# Designing a minibinder against the terminase large subunit

The target is the terminase large subunit.

Target sequence: MSLDKEIYEALTGDKLSVEEKKALLNMLKERDQWRKYNKMLAFKAYDFQKKFYAAGLKHRFRFLCAANRVGKSYSEAYEFACHVTGRYPTWWTGYRFNRPILAWAVGITGDSTRKALQKELFGTPIGKDMNLIGTGGIPRDAIVFDTIERDGNKLQIVQI

Starting binder: QTRIYMADIKLKPLPEDASEEEIEKYFEEVLKKFEKIMKEKGLTGPPPVLHFFKSGFLYITEQ

The predicted pose of the binder on its target:
């Protein structure tokens, strides 16, 4: 039984007091906020993704040719996030940068690809507080907010 | 400090049934347009070493 299913059953059952259910709900809220800003840590790579990452040791130019609607873009976005943060998972067998780098993230087929790419890496910018920046693959705690250069809702330069 | 530049270019999408030759030509066009953007922005520092092109290309130029 998954942890989420156990939590649901505890919240909807009669084994916990009202106060215990409130405490559980508060813990779930804190967990969800942490997860929102740390999607990189929750990434679970499929075997084909691990093979793609491993190929980076041998092939510096790679094209992920996955015929599927889900997971393809995030596969490269995840690797990009690892490289720009220097934070690699323990199963990583691919190329590693050991120093700060200069990187480009480019949408190539119109405005929607730029918007999707930005969301995948950084999340959706909001004109004021930037509360949703850090909800993409790059963790919020890696982003140097003082140095963000933007044009409306388009992020132009971000430092890590 | 690691620095990420974001940009966009305008190419028609690569067909899902594209041959290896068509994929190679498409990427050459992507690189040409990217080089134009770099010149327009007047970048003077070290060249970027990591490129992610949304639609599937990941390119590392550092040895």
């Amino acid at each position: 039984m998954s942890l989420d299913k156990e939590i649901y059953e505890a919240l909807t059952g009669d084994k916990l007091s009202v106060e215990e259910k409130k405490a559980l709900l508060n813990m779930l809220k804190e967990r969800d906020q942490w997860r929102k800003y740390n999607k990189m840590l929750a990434f679970k790579a499929y075997d084909f993704q691990k093979k793609f990452y491993a190929a980076g040791l041998k092939h510096r130019f790679r094209f992920l040719c996955a015929a599927n609607r889900v997971g393809k873009s995030y596969s490269e976005a995840y690797e990009f996030a690892c490289h720009v943060t220097g934070r690699y998972p323990t199963w990583w067998t691919g190329y590693r940068f050991n120093r700060p780098i200069l990187a480009w993230a480019v949408g190539i087929t119109g405005d929607s690809t730029r918007k999707a790419l930005q969301k995948e890496l950084f999340g959706t910018p909001i004109g004021k507080d930037m509360n949703l920046i850090g909800t993409g693959g790059i963790p919020r705690d890696a982003i140097v907010f003082d140095t963000i250069e933007r044009d409306g809702n388009k992020l132009q330069i971000v430092q890590i | 400090q690691t620095r990420i530049y974001m940009a966009d270019i305008k190419l028609k999408p690569l067909p899902e049934d594209a041959s290896e030759e068509e994929i190679e030509k498409y990427f050459e066009e992507v690189l040409k347009k990217f080089e134009k953007i770099m010149k327009e922005k007047g970048l003077t520092g070290p060249p970027p070493v990591l490129h992610f092109f949304k639609s599937g290309f990941l390119y590392i130029t550092e040895q």

All structures and binding effects here are model predictions, and experiments could show something different.

## Strands along the target's sheet

Problem: How does M38Q/S55K/T61I/E62Q compare with the starting design?

Solution: This variant is predicted to bind better and becomes the best design so far. The pose shifts. On the binder's third strand, T61 has no steady contact, whereas I61 nestles against target H83, F97 and I101, a patch suited to a hydrophobic side chain. Q62 gives up a salt bridge to target R99 but hydrogen-bonds with target W104 and the L102 backbone. Binder Q38 still touches target W104, while K55 loses target I108. The third strand plausibly drives the gain, though no replacement is tested alone.

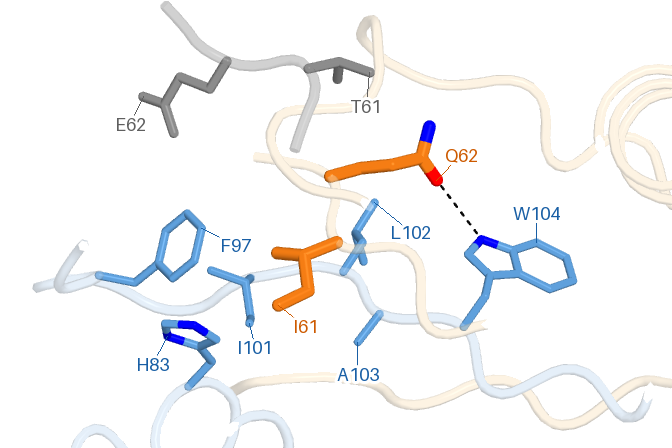
E62Q and T61I near target H83, F97, I101, L102 and W104, with the old binder laid onto the new pose, old side chains gray, new ones orange and target residues blue. Here and below, any dashes link polar atoms that lie close in one sampled model; some don't hold up in repeat predictions, and the text doesn't count them.

Problem: What does I4T/D8L/F27W/F57A do to the best design so far?

Solution: Predicted affinity decreases sharply, and the variant is dropped. The binder's first strand appears to slip by two residues: T4 takes over T2's contacts, and L8 sits where M6 did. Threonine may be too polar for I4's place against target F80, V84, F122 and I160. In the binder's helix, W27 loses target F61 and F63, while on the third strand A57 keeps only target L117.

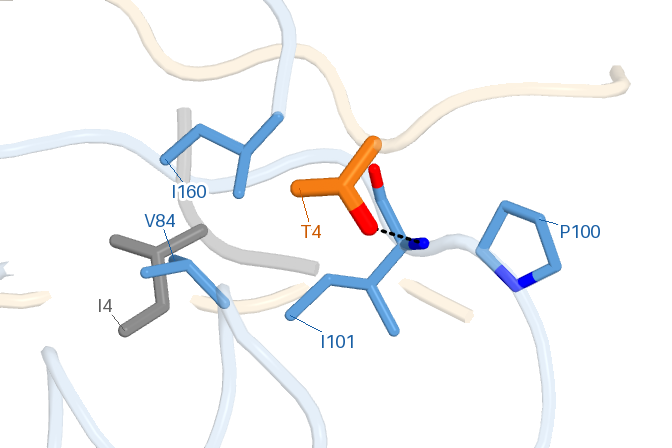
I4T near target V84, I101 and I160, with the old binder overlaid on the new pose.

Problem: How does F53M/K54G, on the binder's second strand, fare?

Solution: It ranks higher and is carried forward. Like the phenylalanine before it, M53 lies against target F63 and I108 and pairs with the target R62 backbone, but it adds a backbone hydrogen bond to target L64. G54 largely gives up the lysine's contact with target E76. A flexible methionine beside a glycine may let the strand settle more closely.

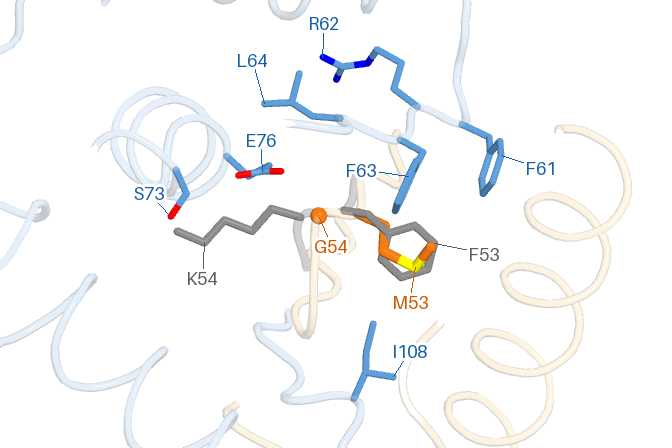
F53M and K54G among target R62, F63, L64, E76 and I108.

Problem: What follows from D8S/L50R, on the first and second strands?

Solution: The variant ranks about level with the best design so far and is not kept. S8 removes a negative charge near target D111 but loses target G107 and G110. R50 retains target Y95 and F97 and hydrogen-bonds to the target G56 backbone, yet leaves target H83 and puts a positive charge beside target R60. Gains and losses may cancel.

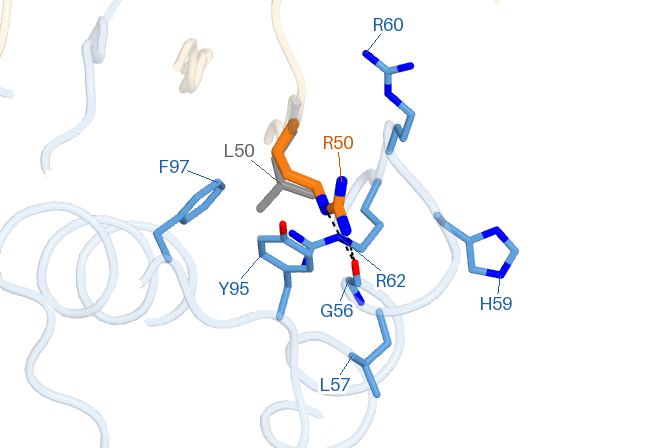
L50R near target G56, R60, Y95 and F97.

## The helix and the N-terminal strand

Problem: What happens with F34E/Q38P in the binder's helix?

Solution: By the model, this variant is much less likely to bind, so it is discarded. F34 covers target W104 and V106, a hydrophobic surface with which charged E34 makes no lasting contact. P38 still touches target W104, but proline lacks the backbone hydrogen a helix needs and may distort it.

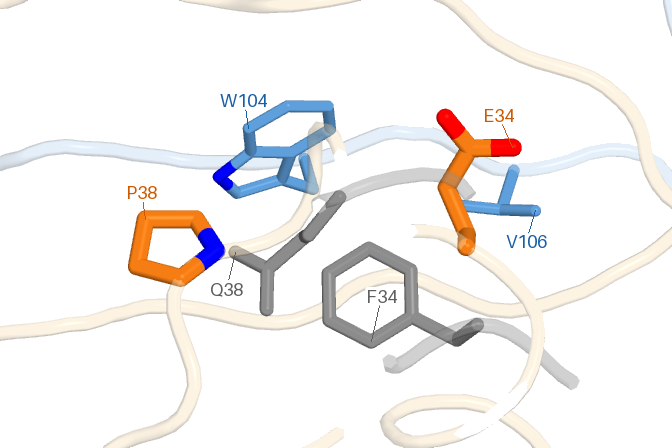
F34E and Q38P beside target W104 and V106.

Problem: How does the binder's N-terminus respond to Q1H/T2N?

Solution: Predicted affinity is essentially unchanged, and neither replacement is adopted. Q1 only grazes the target, while H1 rests on target I160 and hydrogen-bonds to its backbone. N2 preserves most of threonine's interactions and adds a hydrogen bond to the target V84 backbone. These extra bonds may count for little at a chain end, where water competes for them.

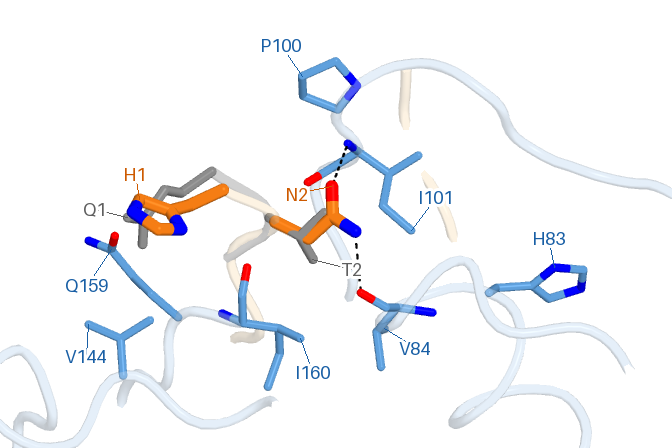
T2N and Q1H near target V84, I101 and I160.

Problem: What is the effect of M6T/I9L, in the first strand and the following loop?

Solution: The ranking barely moves, so the best design so far stands. T6 abandons methionine's packing against target L117, Q118, F122 and L155, but keeps its backbone pairing with target Q156 and hydrogen-bonds to the target L155 backbone. L9 still covers target V106 and I108, though a backbone bond to target G110 goes. Strand pairing may matter more than side-chain bulk at binder position 6.

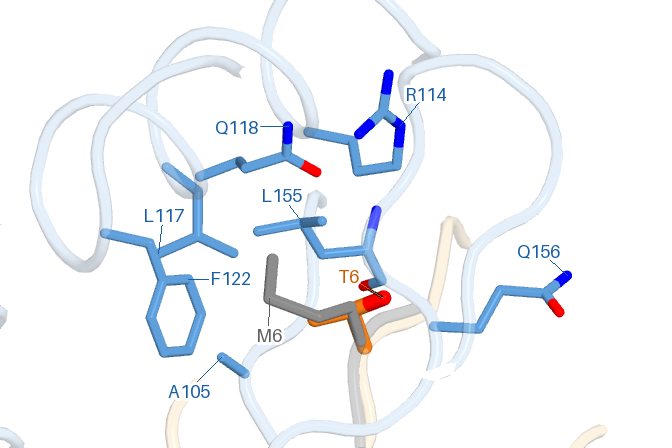
M6T near target L117, Q118, F122, L155 and Q156.

Problem: Where does F34L/F57L, in the helix and third strand, rank?

Solution: It ranks lower and is set aside. L34 touches target W104 and V106 just as phenylalanine does. L57 holds target T113 and L117 but no longer reaches A116, and binder V49 and L50 lose target Y95. Leucine may cover the target helix opposite position 57 less fully than an aromatic ring.

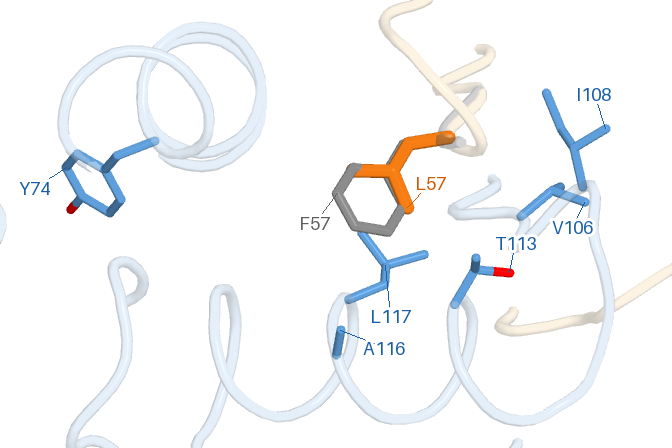
F57L beside target T113, A116 and L117.

Problem: What comes of L14F/Q38E, in the binder's first loop and helix?

Solution: The variant is predicted to bind much worse and is not retained. The pose shifts, F14 loses leucine's contact with target F63, and E38 loses glutamine's contact with target W104. The ring may be too bulky for the loop, and a negative charge may suit the tryptophan's face less than a neutral amide does.

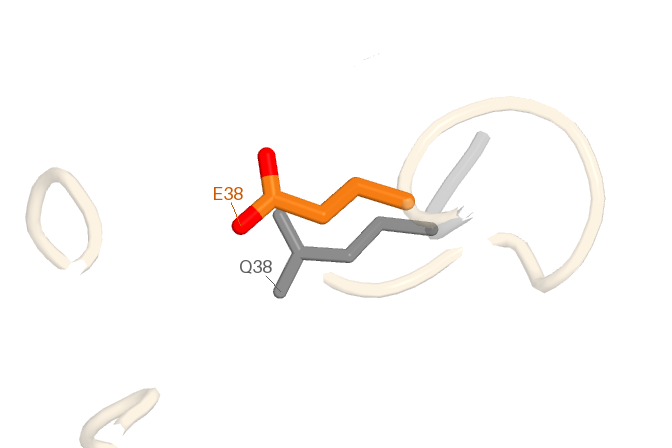
Q38E with the old binder overlaid on the new pose and no target residue near enough to draw.

Problem: How does the design take Y5Q/I23M/V30A/F52P?

Solution: Predicted affinity decreases steeply, and the variant is dropped. On the second strand, binder F52 fills a site formed by target F52, R62, E76, E79, F80 and H83. P52 touches only target F61 and R62, and proline also fits strands poorly. Q5 keeps its backbone pairing but loses target I157. In the helix, A30 hardly reaches target I108, while M23 retains target F63. The vacated site is a likely contributor.

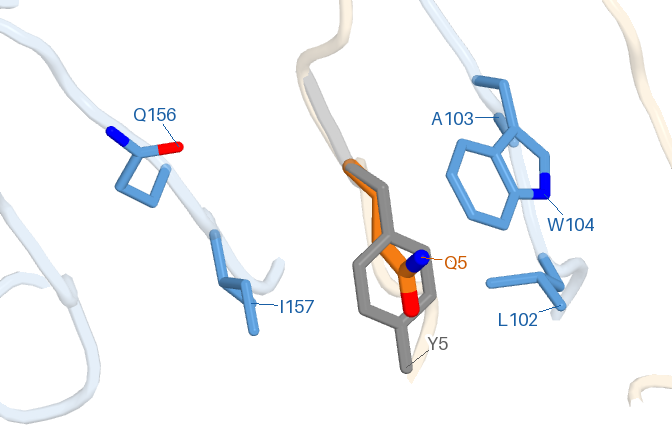
Y5Q near target L102, W104 and I157.

## The hairpin and the helix

Problem: What does the model make of F34Y/F52L/F57N/I60P?

Solution: This variant ranks far lower and is left behind. In the third strand, proline cannot donate a backbone hydrogen bond, and P60 loses isoleucine's pairing with target W104. Polar N57 loses target T113, A116 and L117. The pose shifts so that binder L52 pairs with target W104 and V106, as position 52 does in the starting design, suggesting that the second strand displaces the third. Y34 keeps its predecessor's contacts.

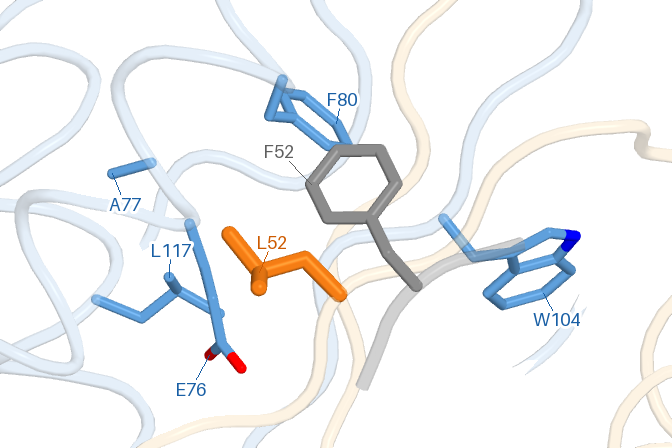
F52L near target E76, F80, W104 and L117, with the old binder overlaid on the new pose.

Problem: What results from F34L/H51V, in the helix and second strand?

Solution: The variant is more likely to bind, by the model, and becomes the best design so far. The contacts do not explain why: L34 still covers target W104 and V106, and V51, like histidine, touches target F61 and pairs with the target R60 and R62 backbones. Valine's preference for strands may help. The result also points to F57L as the likelier liability in F34L/F57L.

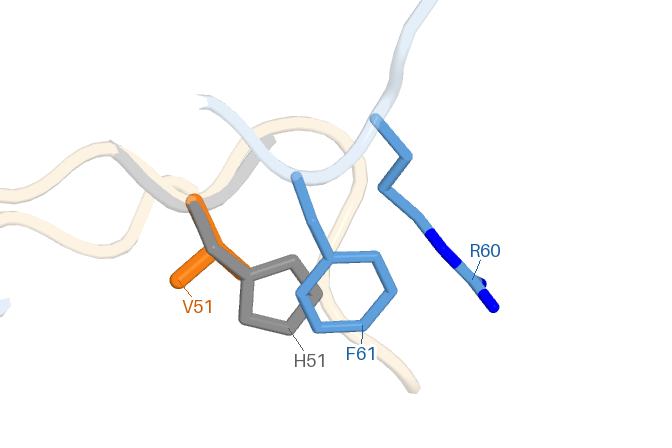
H51V beside target R60 and F61.

Problem: How does the helix respond to Y26F/F27M?

Solution: Predicted affinity decreases, so both replacements are dropped. F26 stays on target I108, while position 27 moves from target R62 to F61. Elsewhere, binder L11 and V30 lose target I108, and binder I23 loses target F63. These modest chemical changes may alter how the helix sits on the target.

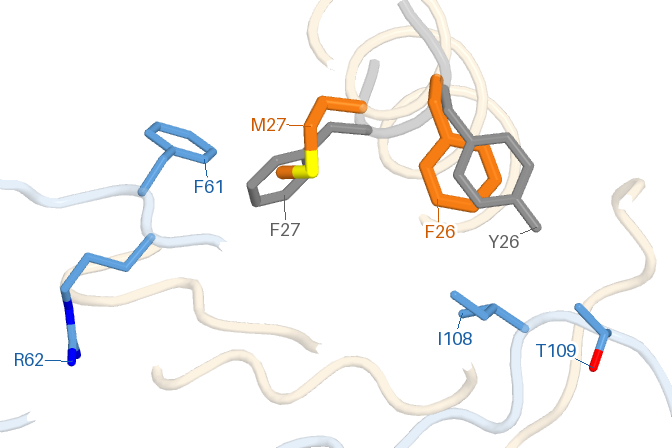
F27M and Y26F near target F61, R62 and I108.

Problem: What does E16Y/Y26I, in the first loop and helix, bring?

Solution: It is predicted to bind worse and is not kept. Y16 reaches target A67, whereas glutamate has no steady partner. However, the shorter I26 loses target I108, binder V30 does too, and binder L34 leaves target V106. A new peripheral contact apparently cannot make up for looser helix packing.

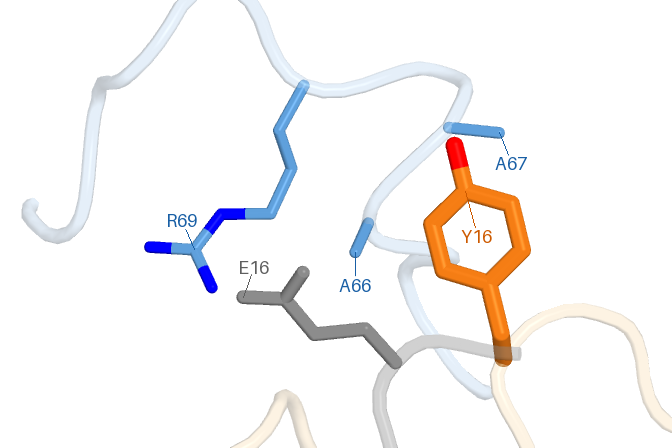
E16Y near target A66, A67 and R69.

## The loop and the strands

Problem: How does L11A/E16Q/M53F/I61R compare with the best design so far?

Solution: It ranks lower and is discarded. The pose shifts. R61 only brushes target F97, where isoleucine fits among target F80, H83, F97 and I101, a site probably too hydrophobic for a charge. F53 keeps target I108 but loses F63 and the backbone bonds to R62 and L64. In the binder's loop, A11 retains only its backbone bond to target I108, and position 16 remains without a steady contact.

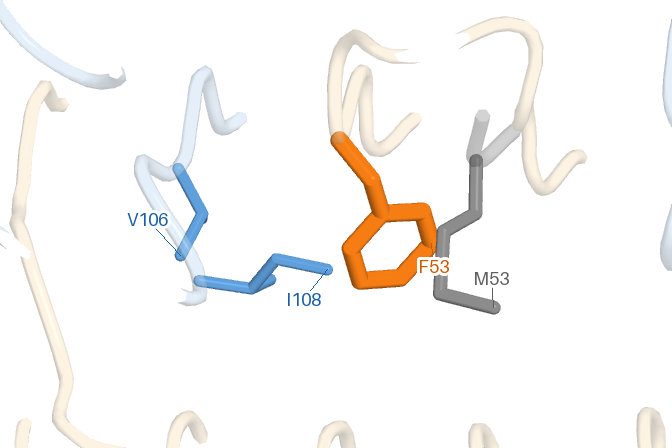
M53F near target V106 and I108, with the old binder overlaid on the new pose.

Problem: What happens when V51H/Q62E restores two starting residues?

Solution: By the model, binding becomes far less likely, and the variant is dropped. H51 loses target F61 and the backbone pairing with R60 and R62, touching target F97 instead. E62 loses glutamine's bonds to target L102 and W104. Since H51 pairs normally in earlier designs carrying Q62, the charged glutamate is the stronger suspect.

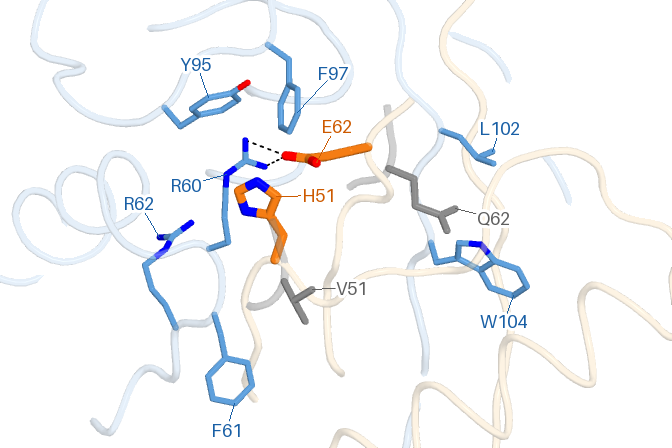
V51H and Q62E near target R60, F61, R62, F97, L102 and W104.

Problem: What is the outcome of L50F/I61V, on the second and third strands?

Solution: The variant is predicted to bind worse and is set aside. F50 keeps target H83, Y95 and F97 but loses G56. V61, one carbon shorter than isoleucine, keeps target F97 and I101 but loses F80 and H83. Both replacements are hydrophobic, so this shared patch seems sensitive to size and shape.

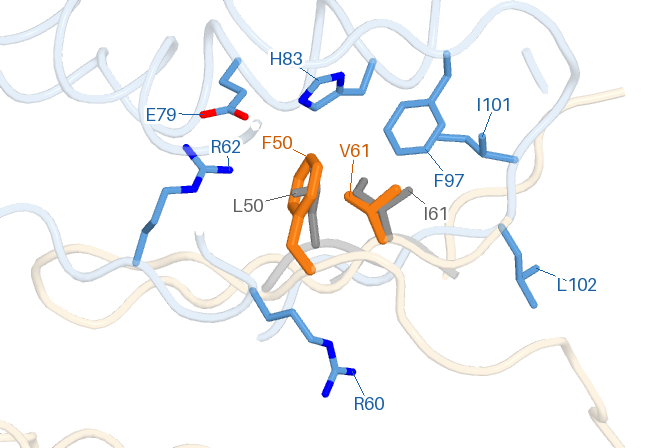
L50F and I61V around target H83, F97 and I101.

Problem: How does D8E/K10Y/Y26E/F57Q fare?

Solution: It ranks much lower and is not adopted. The pose shifts. In the helix, E26 loses target I108, and on the third strand Q57 leaves target T113, A116 and L117. Both put polar groups where aromatic rings cover largely hydrophobic surface, a plausible cause. E8 keeps target R114 but loses G107, while position 10 hardly touches the target either way.

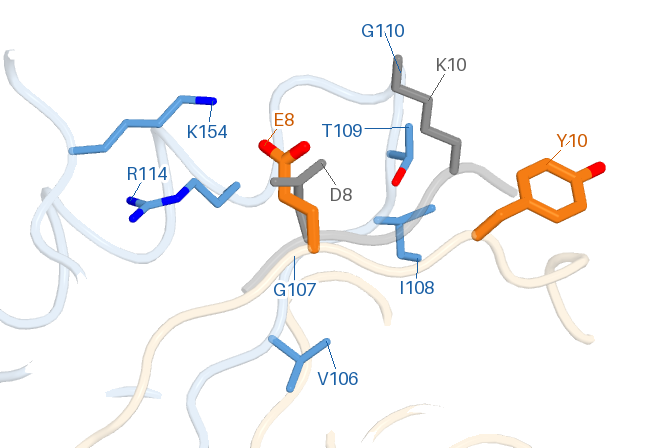
D8E and K10Y near target G107, T109, G110 and R114.

## What the target wants from a binder

The best design overall carries F34L/M38Q/H51V/F53M/K54G/S55K/T61I/E62Q. It ranks far higher than the starting design, and its interface is predicted with confidence.

Final binder: QTRIYMADIKLKPLPEDASEEEIEKYFEEVLKKLEKIQKEKGLTGPPPVLVFMGKGFLYIIQQ

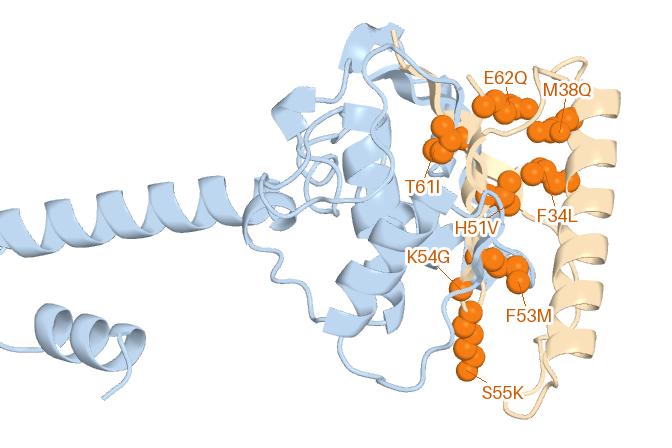
The whole final complex, with the target pale blue, the binder pale orange and side chains that differ from the start as orange spheres.

The predictions favor a binder that completes the target's sheet. Its first strand pairs with target I101 to G107 on one side and Q156 to I160 on the other. Binder V51 and M53 pair with target R60 to L64, and binder L58, I60 and Q62 pair with target V106, W104 and L102.

Although the replacements come in groups, they suggest which side chains suit this frame. The model favors hydrophobic I4 against target F80 and F122, aromatic F52 near target F80 and H83, and aromatic F57 on target T113, A116 and L117. Binder L50 and I61 suit the patch around target H83 and F97. In the helix, binder Y26 and V30 cover target I108, and leucine or phenylalanine at position 34 covers target W104 and V106. Neutral glutamine is favored over glutamate at binder positions 38 and 62, beside target W104. Binder positions 1, 2 and 6 appear more tolerant.

The predictions argue against proline in the helix or paired strands, against charges at binder positions 26, 34 and 61, and against smaller or polar side chains at positions 4, 52 and 57.